User: A phenylalanine on a strand of my target, a putative acetyltransferase from Gammaproteobacteria, touches all three CDR loops of my starting nanobody.

Target: MYLLTNDEMAFGFIVGVGNTANRNKHCMSLVIGLLQAVTGQGFGKELVNKLEGWAISHGYSRLELTVMQHNERAKRLYESCGFEVEGLKRHSLVVDGEYVNELYMSKLLTA

Starting nanobody: QVQLVESGGSLVQPGGSLRLSCAASGRTDGILSMGWFRQAPGKEREFVAAINFVGGTINYADSAKGRFTLSRDNTKNTVYLQMNSLKPDDTAVYYCAAEALFRLGGRYEIEGYWGQGTQVTVSS

Co-folded model of the target and the binder:
Amino acid sequence: MYLLTNDEMAFGFIVGVGNTANRNKHCMSLVIGLLQAVTGQGFGKELVNKLEGWAISHGYSRLELTVMQHNERAKRLYESCGFEVEGLKRHSLVVDGEYVNELYMSKLLTA
Amino acid sequence: QVQLVESGGSLVQPGGSLRLSCAASGRTDGILSMGWFRQAPGKEREFVAAINFVGGTINYADSAKGRFTLSRDNTKNTVYLQMNSLKPDDTAVYYCAAEALFRLGGRYEIEGYWGQGTQVTVSS
């Protein structure tokens, strides 16, 4: 598990979770958290780019994540970083008593 | 999951000092950072100061440098903002903020939390 933050504010975190199996150790899963007051494509994009650079230098070739289908802000952030939607994960969450879909998104990395 | 309670806001004269506290309770073992934002009437909420719990780095907004000092009591999950040489422009509601990492159902999540705010008024 690898943790990065915005150097200027000590808020805004991205976590990369690696894999240990030979068949998927090239993949890293992402989780990003931003406070509402620091949300914006600039800060989030900087964190994703920073983790991407770290991942490339450590032999990863694929980043992947899930995002709630209705979370347009996060989806746009990931698309601006070069992530692509790969599929729909149906009813993968229960939020406030309701089933919620997630999108699978990924980015293939070039060394 | 994390609750933040601010205290210490008051009315002070220009040039005075105040110390704000923010205590975290609930599931505090995943807290990554804590800090302060402020919001003056009619303005957007702006960053003041924060500490990264992982590396211990403390960051200040330009408006706070040299006048405000952030400190931390790890044993109580509490951060303090010592505010010196206060000016009328420092009048605002001061909000504690935190980000915390949780493991939910085998996945990691990062969530942000806000306190309800404490009023600081700098006036004659």

Advisor: That is target F13, numbering each chain sequentially rather than by an antibody scheme. Nearby, target F11 lies against the binder's framework residues F37 and F47. Every structure and verdict here comes from prediction, with no measured affinity behind it.

User: Binder G55, in CDR2, has no steady contact with the target. Should I prioritize G55->L when choosing which binders to make?

Advisor: Yes, predicted binding rises. Leucine rests against target T5 and D7, while binder N52 gains a hydrogen bond to target T5 and binder V54 reaches target F13. The added side chain probably extends the interface and steadies the loop. This variant becomes the parent, the design that the next round builds on and is compared with.

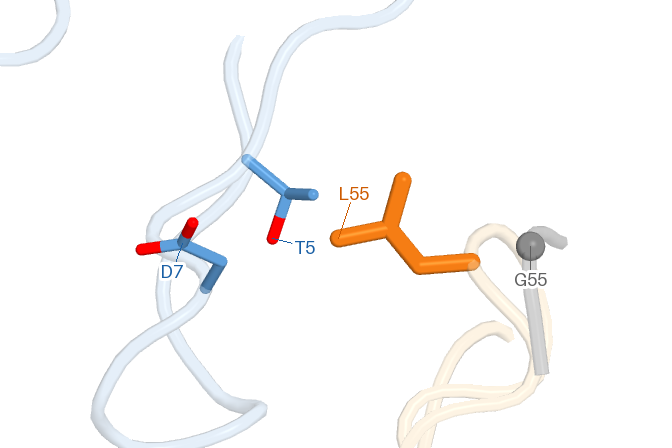
G55->L beside target T5 and D7, with the old residue gray, the new one orange and target residues blue. Only one of the repeated predictions is pictured each time, with dashes for its possible hydrogen bonds; the text counts only contacts that most of the models share.

User: In CDR1, L32 touches target L3 and F13. In CDR3, E99 lies against target F11, F13 and L35 and hydrogen-bonds to the backbone of G12, L34 and L35. With L32->V and E99->D together, does binding drop?

Advisor: Yes, it is predicted to drop sharply. No reliable bound arrangement emerges. Both side chains are shorter and may fall short of their partners, but this round cannot separate their effects.

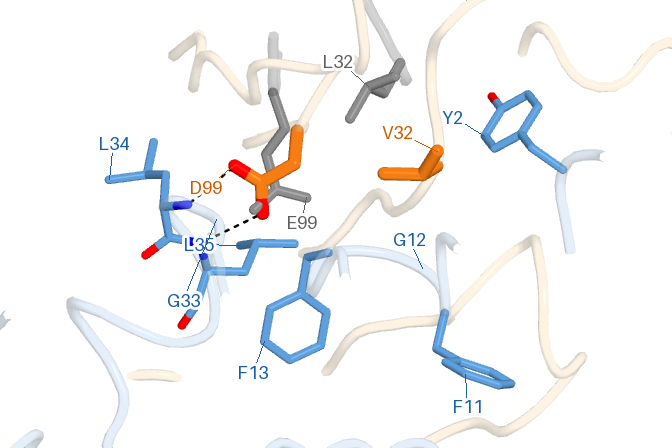
L32->V and E99->D, with target residues including F11, G12, F13, L34 and L35.

User: Characterise the outcome of L32->T alone, replacing that leucine beside target L3 and F13.

Advisor: Severely impaired binding, as modelled. The nanobody cannot be placed with confidence. A small, polar threonine is probably a poor partner for those two hydrophobic side chains.

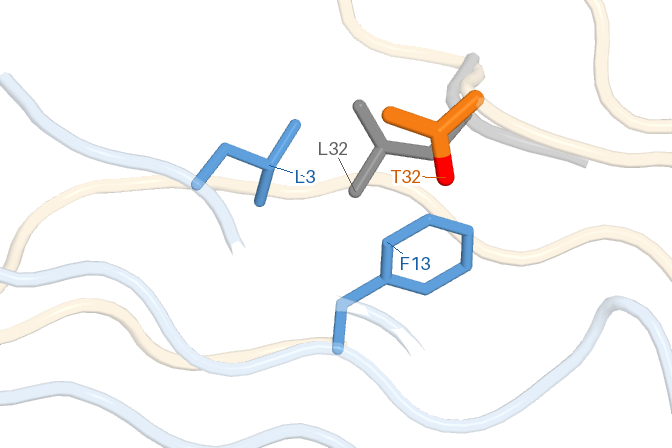
L32->T laid onto the parent's pose, beside target L3 and F13.

User: N52 in CDR2 hydrogen-bonds to target T5 and touches A10 and F13. After N52->S, how well does this binder bind?

Advisor: Less well than the parent, by prediction. Serine only grazes target A10, binder V54 loses target F13, and binder L55 loses target D7. Serine may be too small to support the loop against this surface.

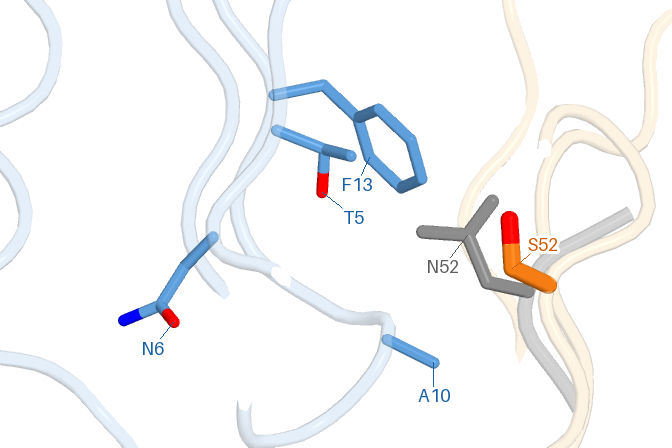
N52->S with target T5, N6, A10 and F13.

User: I110 in CDR3 sits on target F13, V15, V31, I32 and G33. Assess whether I110->L damages binding.

Advisor: It does; computed binding suffers. Leucine keeps those contacts except target V15, which binder L101 picks up. The two isomers are similarly hydrophobic, so shape probably matters against these strands.

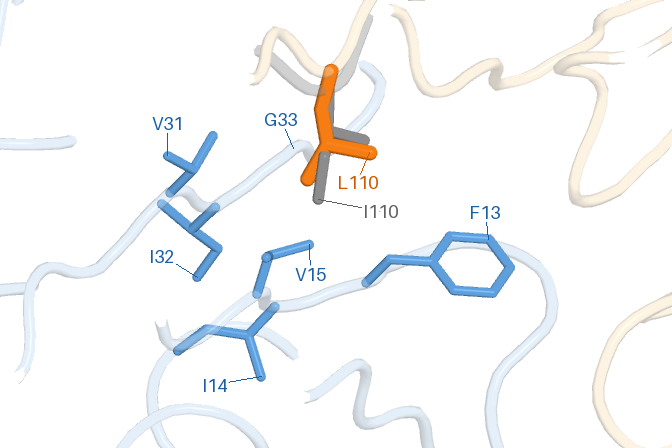
I110->L with target F13 to V15 and V31 to G33.

User: Y108 in CDR3 rests on target M1 and V17. Would Y108->R be a gain or a loss?

Advisor: A large predicted loss. There is no dependable complex to inspect, but a flexible, charged side chain plausibly suits this nonpolar patch less than an aromatic ring does.

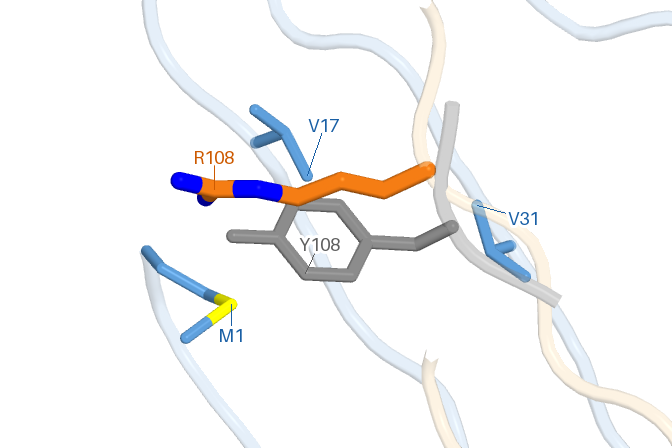
Y108->R with target M1, V17 and V31.

User: Back at binder N52, with its hydrogen bond to target T5 and contacts with A10 and F13, should I prioritize N52->H?

Advisor: There is no particular reason to; predicted binding is about unchanged, and the parent keeps asparagine. Histidine retains only target F13. Binder V54 and L55 lose contacts, while binder S33 gains packing against target A10. The bond to T5 thus looks dispensable, and reaching F13, which serine fails to do, may matter more.

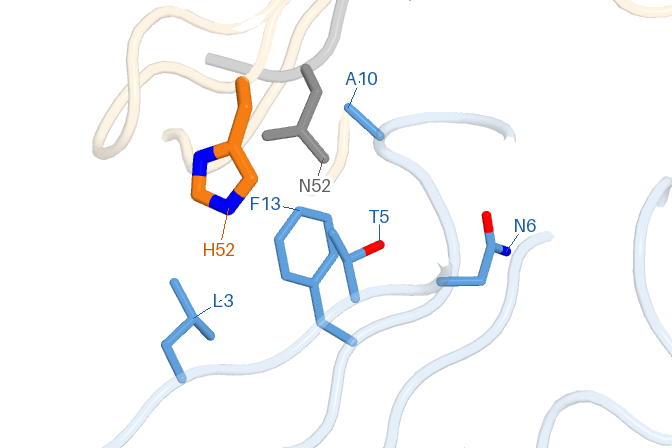
N52->H with target L3, T5, N6, A10 and F13.

User: A50 in CDR2 touches target F11, and binder I110 covers the strand patch around target F13, V15 and V31. Judge A50->G with I110->F: does binding drop?

Advisor: No, it climbs in the prediction, and both substitutions join the parent. Phenylalanine keeps isoleucine's partners and adds target I14, while glycine just brushes target A10. Binder E99 shifts its packing from target L35 to G33, and binder R107 loses a hydrogen bond to target T66. The ring may fill the hydrophobic patch better, though neither substitution can be credited alone.

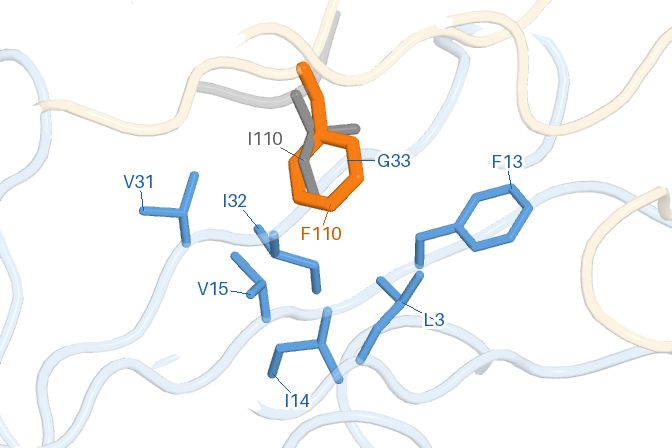
I110->F with target residues including F13, I14, V15 and V31.

User: S33 in CDR1 hydrogen-bonds to the backbone of target A10 and touches F11 and F13. What is the binding outcome of S33->M?

Advisor: Greatly impaired predicted binding. Methionine touches the same residues but cannot make that hydrogen bond. Contacts also shift elsewhere, with binder F47, N52 and N59 losing target M9, A10 and E8 respectively. The missing bond and extra bulk are likely causes.

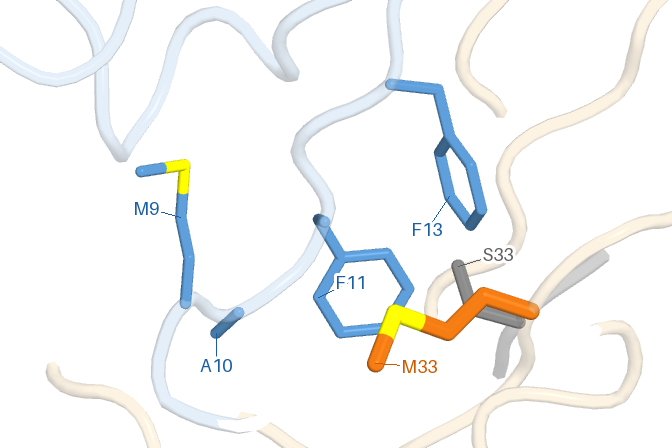
S33->M with target M9, A10, F11 and F13.

User: In CDR2, T57 has no consistent partner, while N59 hydrogen-bonds to the backbone of target D7 and touches E8. How well does the binder bind after T57->N and N59->S?

Advisor: It is expected to bind about as well as before, so the parent stays. Both new residues bond to the backbone of target D7, and serine also bonds to that of E8 and touches M9. Extra hydrogen bonds on this target loop may merely replace bonds to water.

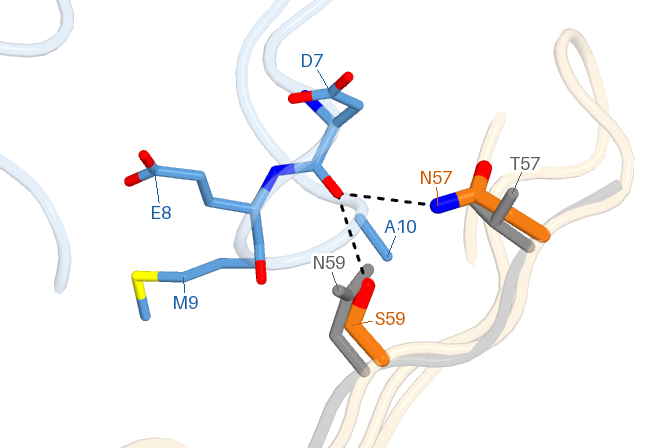
T57->N and N59->S with target D7, E8, M9 and A10.

User: Does N59->K alone, replacing the same asparagine beside target D7 and E8, damage binding?

Advisor: It doesn't; modelled binding is stable, and the parent is unchanged. Lysine keeps the backbone bond and lies along target D7, E8 and M9. No salt bridge appears despite the acidic neighbours, which may be why the charge brings no benefit.

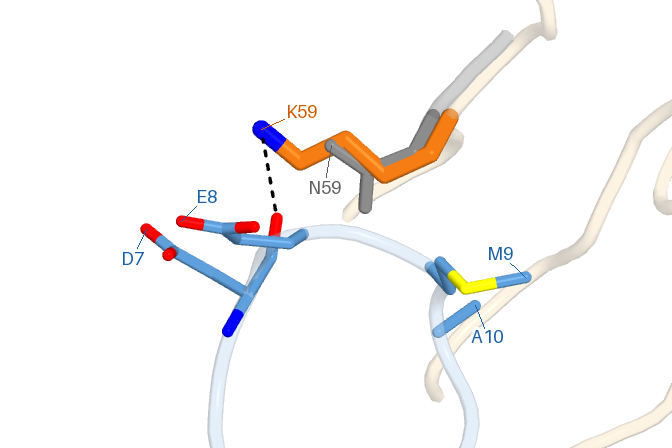
N59->K with target D7, E8, M9 and A10.

User: G112 in CDR3 only skims target L35. Would G112->A be a gain or a loss?

Advisor: A predicted gain, and it is carried forward. Alanine nestles against L34 and L35 on a target helix. The binder's framework adjusts too: F37 trades target L35 and A37 for T39, and F47 trades target M9 for A10 and T39. The methyl group probably fills a small hydrophobic gap.

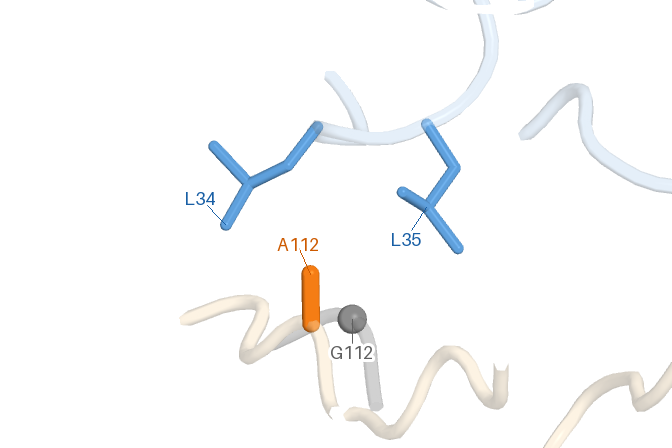
G112->A with target L34 and L35.

User: Binder S33 still bonds to the backbone of target A10, beside F11 and F13. Should I prioritize S33->T?

Advisor: No, deprioritize it; predicted binding falls steeply. Threonine keeps both phenylalanine contacts, and binder A97 gains one with target F11, but the backbone bond disappears. The extra methyl may turn the hydroxyl away. Methionine loses this bond too, which suggests it is important.

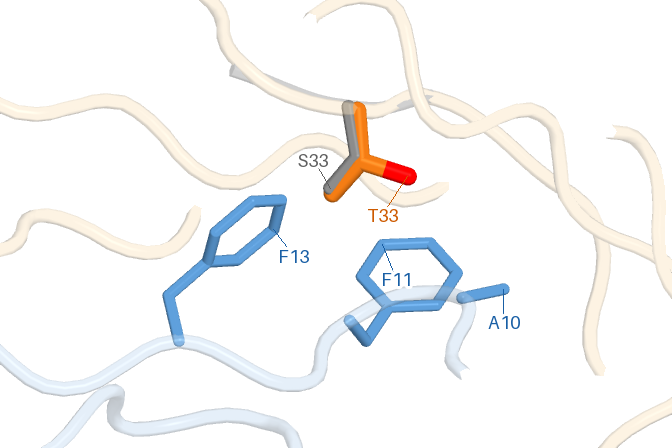
S33->T with target A10, F11 and F13.

User: In the parent's framework, A97 makes only glancing contact with target F11 and L35. Does binding drop with A97->M?

Advisor: Yes, it drops heavily in the prediction. No convincing bound structure results, so the cause is uncertain, but there may be no room for a long side chain here.

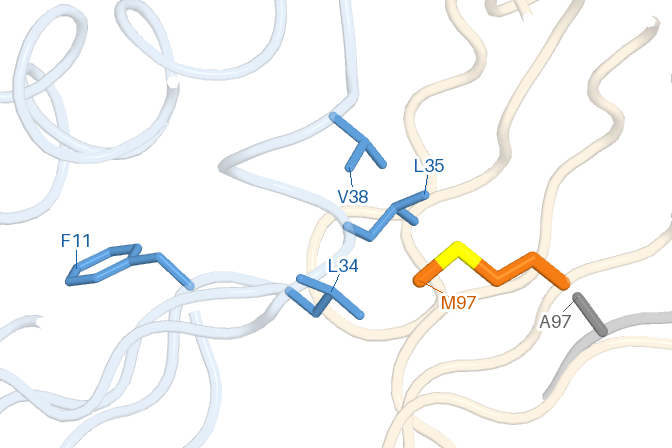
A97->M with target F11, L34, L35 and V38.

User: Binder A112 sits against target L34 and L35. Characterise the outcome of A112->M.

Advisor: Much weaker computed binding. Methionine leaves both leucines for target F11. Binder F37 and F47 lose target T39, and F47 also loses target A10. A gap that suits a methyl group seems too tight for methionine.

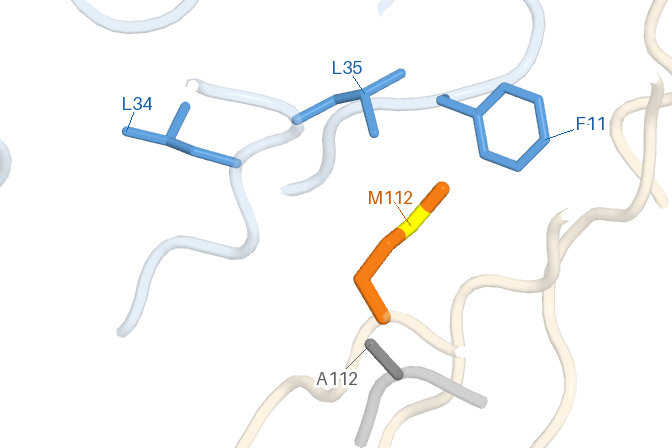
A112->M with target F11, L34 and L35.

User: Binder G50 lightly touches target A10, and binder Y108 rests on target M1 and V17. After G50->D and Y108->K, how well does it bind?

Advisor: Far less well, according to the prediction, which gives no trustworthy placement. Both substitutions put charge near nonpolar target residues, and either or both could be responsible.

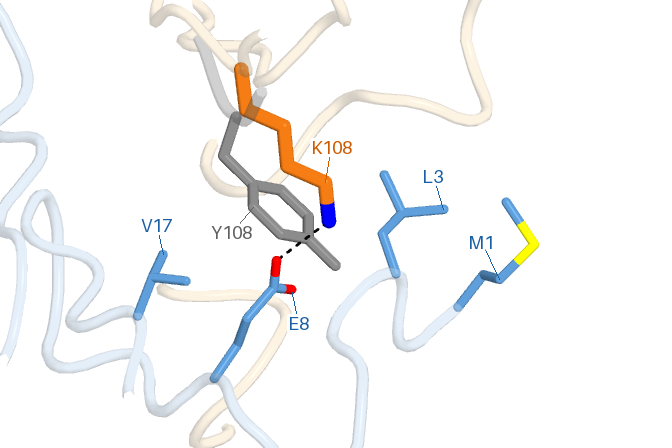
Y108->K with target M1, L3, E8 and V17.

User: Which design comes out best, and what does this target want from a binder?

Advisor: The best combines A50->G, G55->L, I110->F and G112->A. It is predicted to bind far better than the starting nanobody, with a confidently modelled interface.

Final nanobody: QVQLVESGGSLVQPGGSLRLSCAASGRTDGILSMGWFRQAPGKEREFVAGINFVLGTINYADSAKGRFTLSRDNTKNTVYLQMNSLKPDDTAVYYCAAEALFRLGGRYEFEAYWGQGTQVTVSS

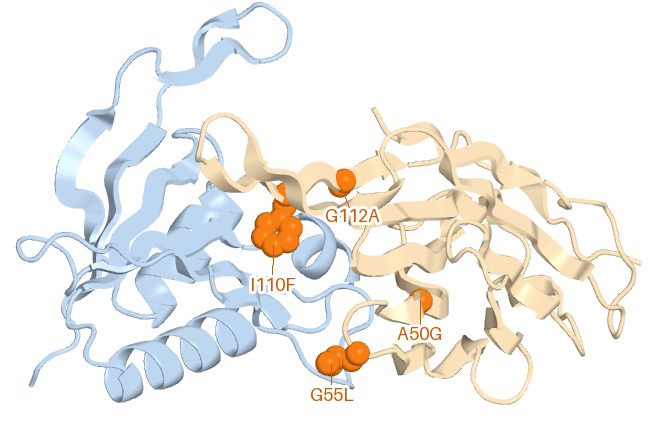
The final complex, with the target pale blue, the binder pale orange and side chains that differ from the start as orange spheres.

The predictions favor closely fitted hydrophobic contacts: binder L32 against target L3 and F13, L55 beside target T5, Y108 on target M1 and V17, and a small alanine at 112 against the target helix. They also favor F110 on the target's strands, though it is only assessed alongside G50. Framework F37, F47 and W114, never varied, cover target F11 and the helix.

Among the binder's polar residues, the predictions favor keeping S33, which bonds to the target backbone. E99 makes backbone bonds too, but is never changed alone. Position 52 accepts asparagine or histidine, both of which reach target F13, and position 59 tolerates the polar alternatives tried.

They argue against extra bulk at binder position 33, methionine at 97 or 112, shorter side chains at 32 or 52, leucine at 110 and positive charge at 108.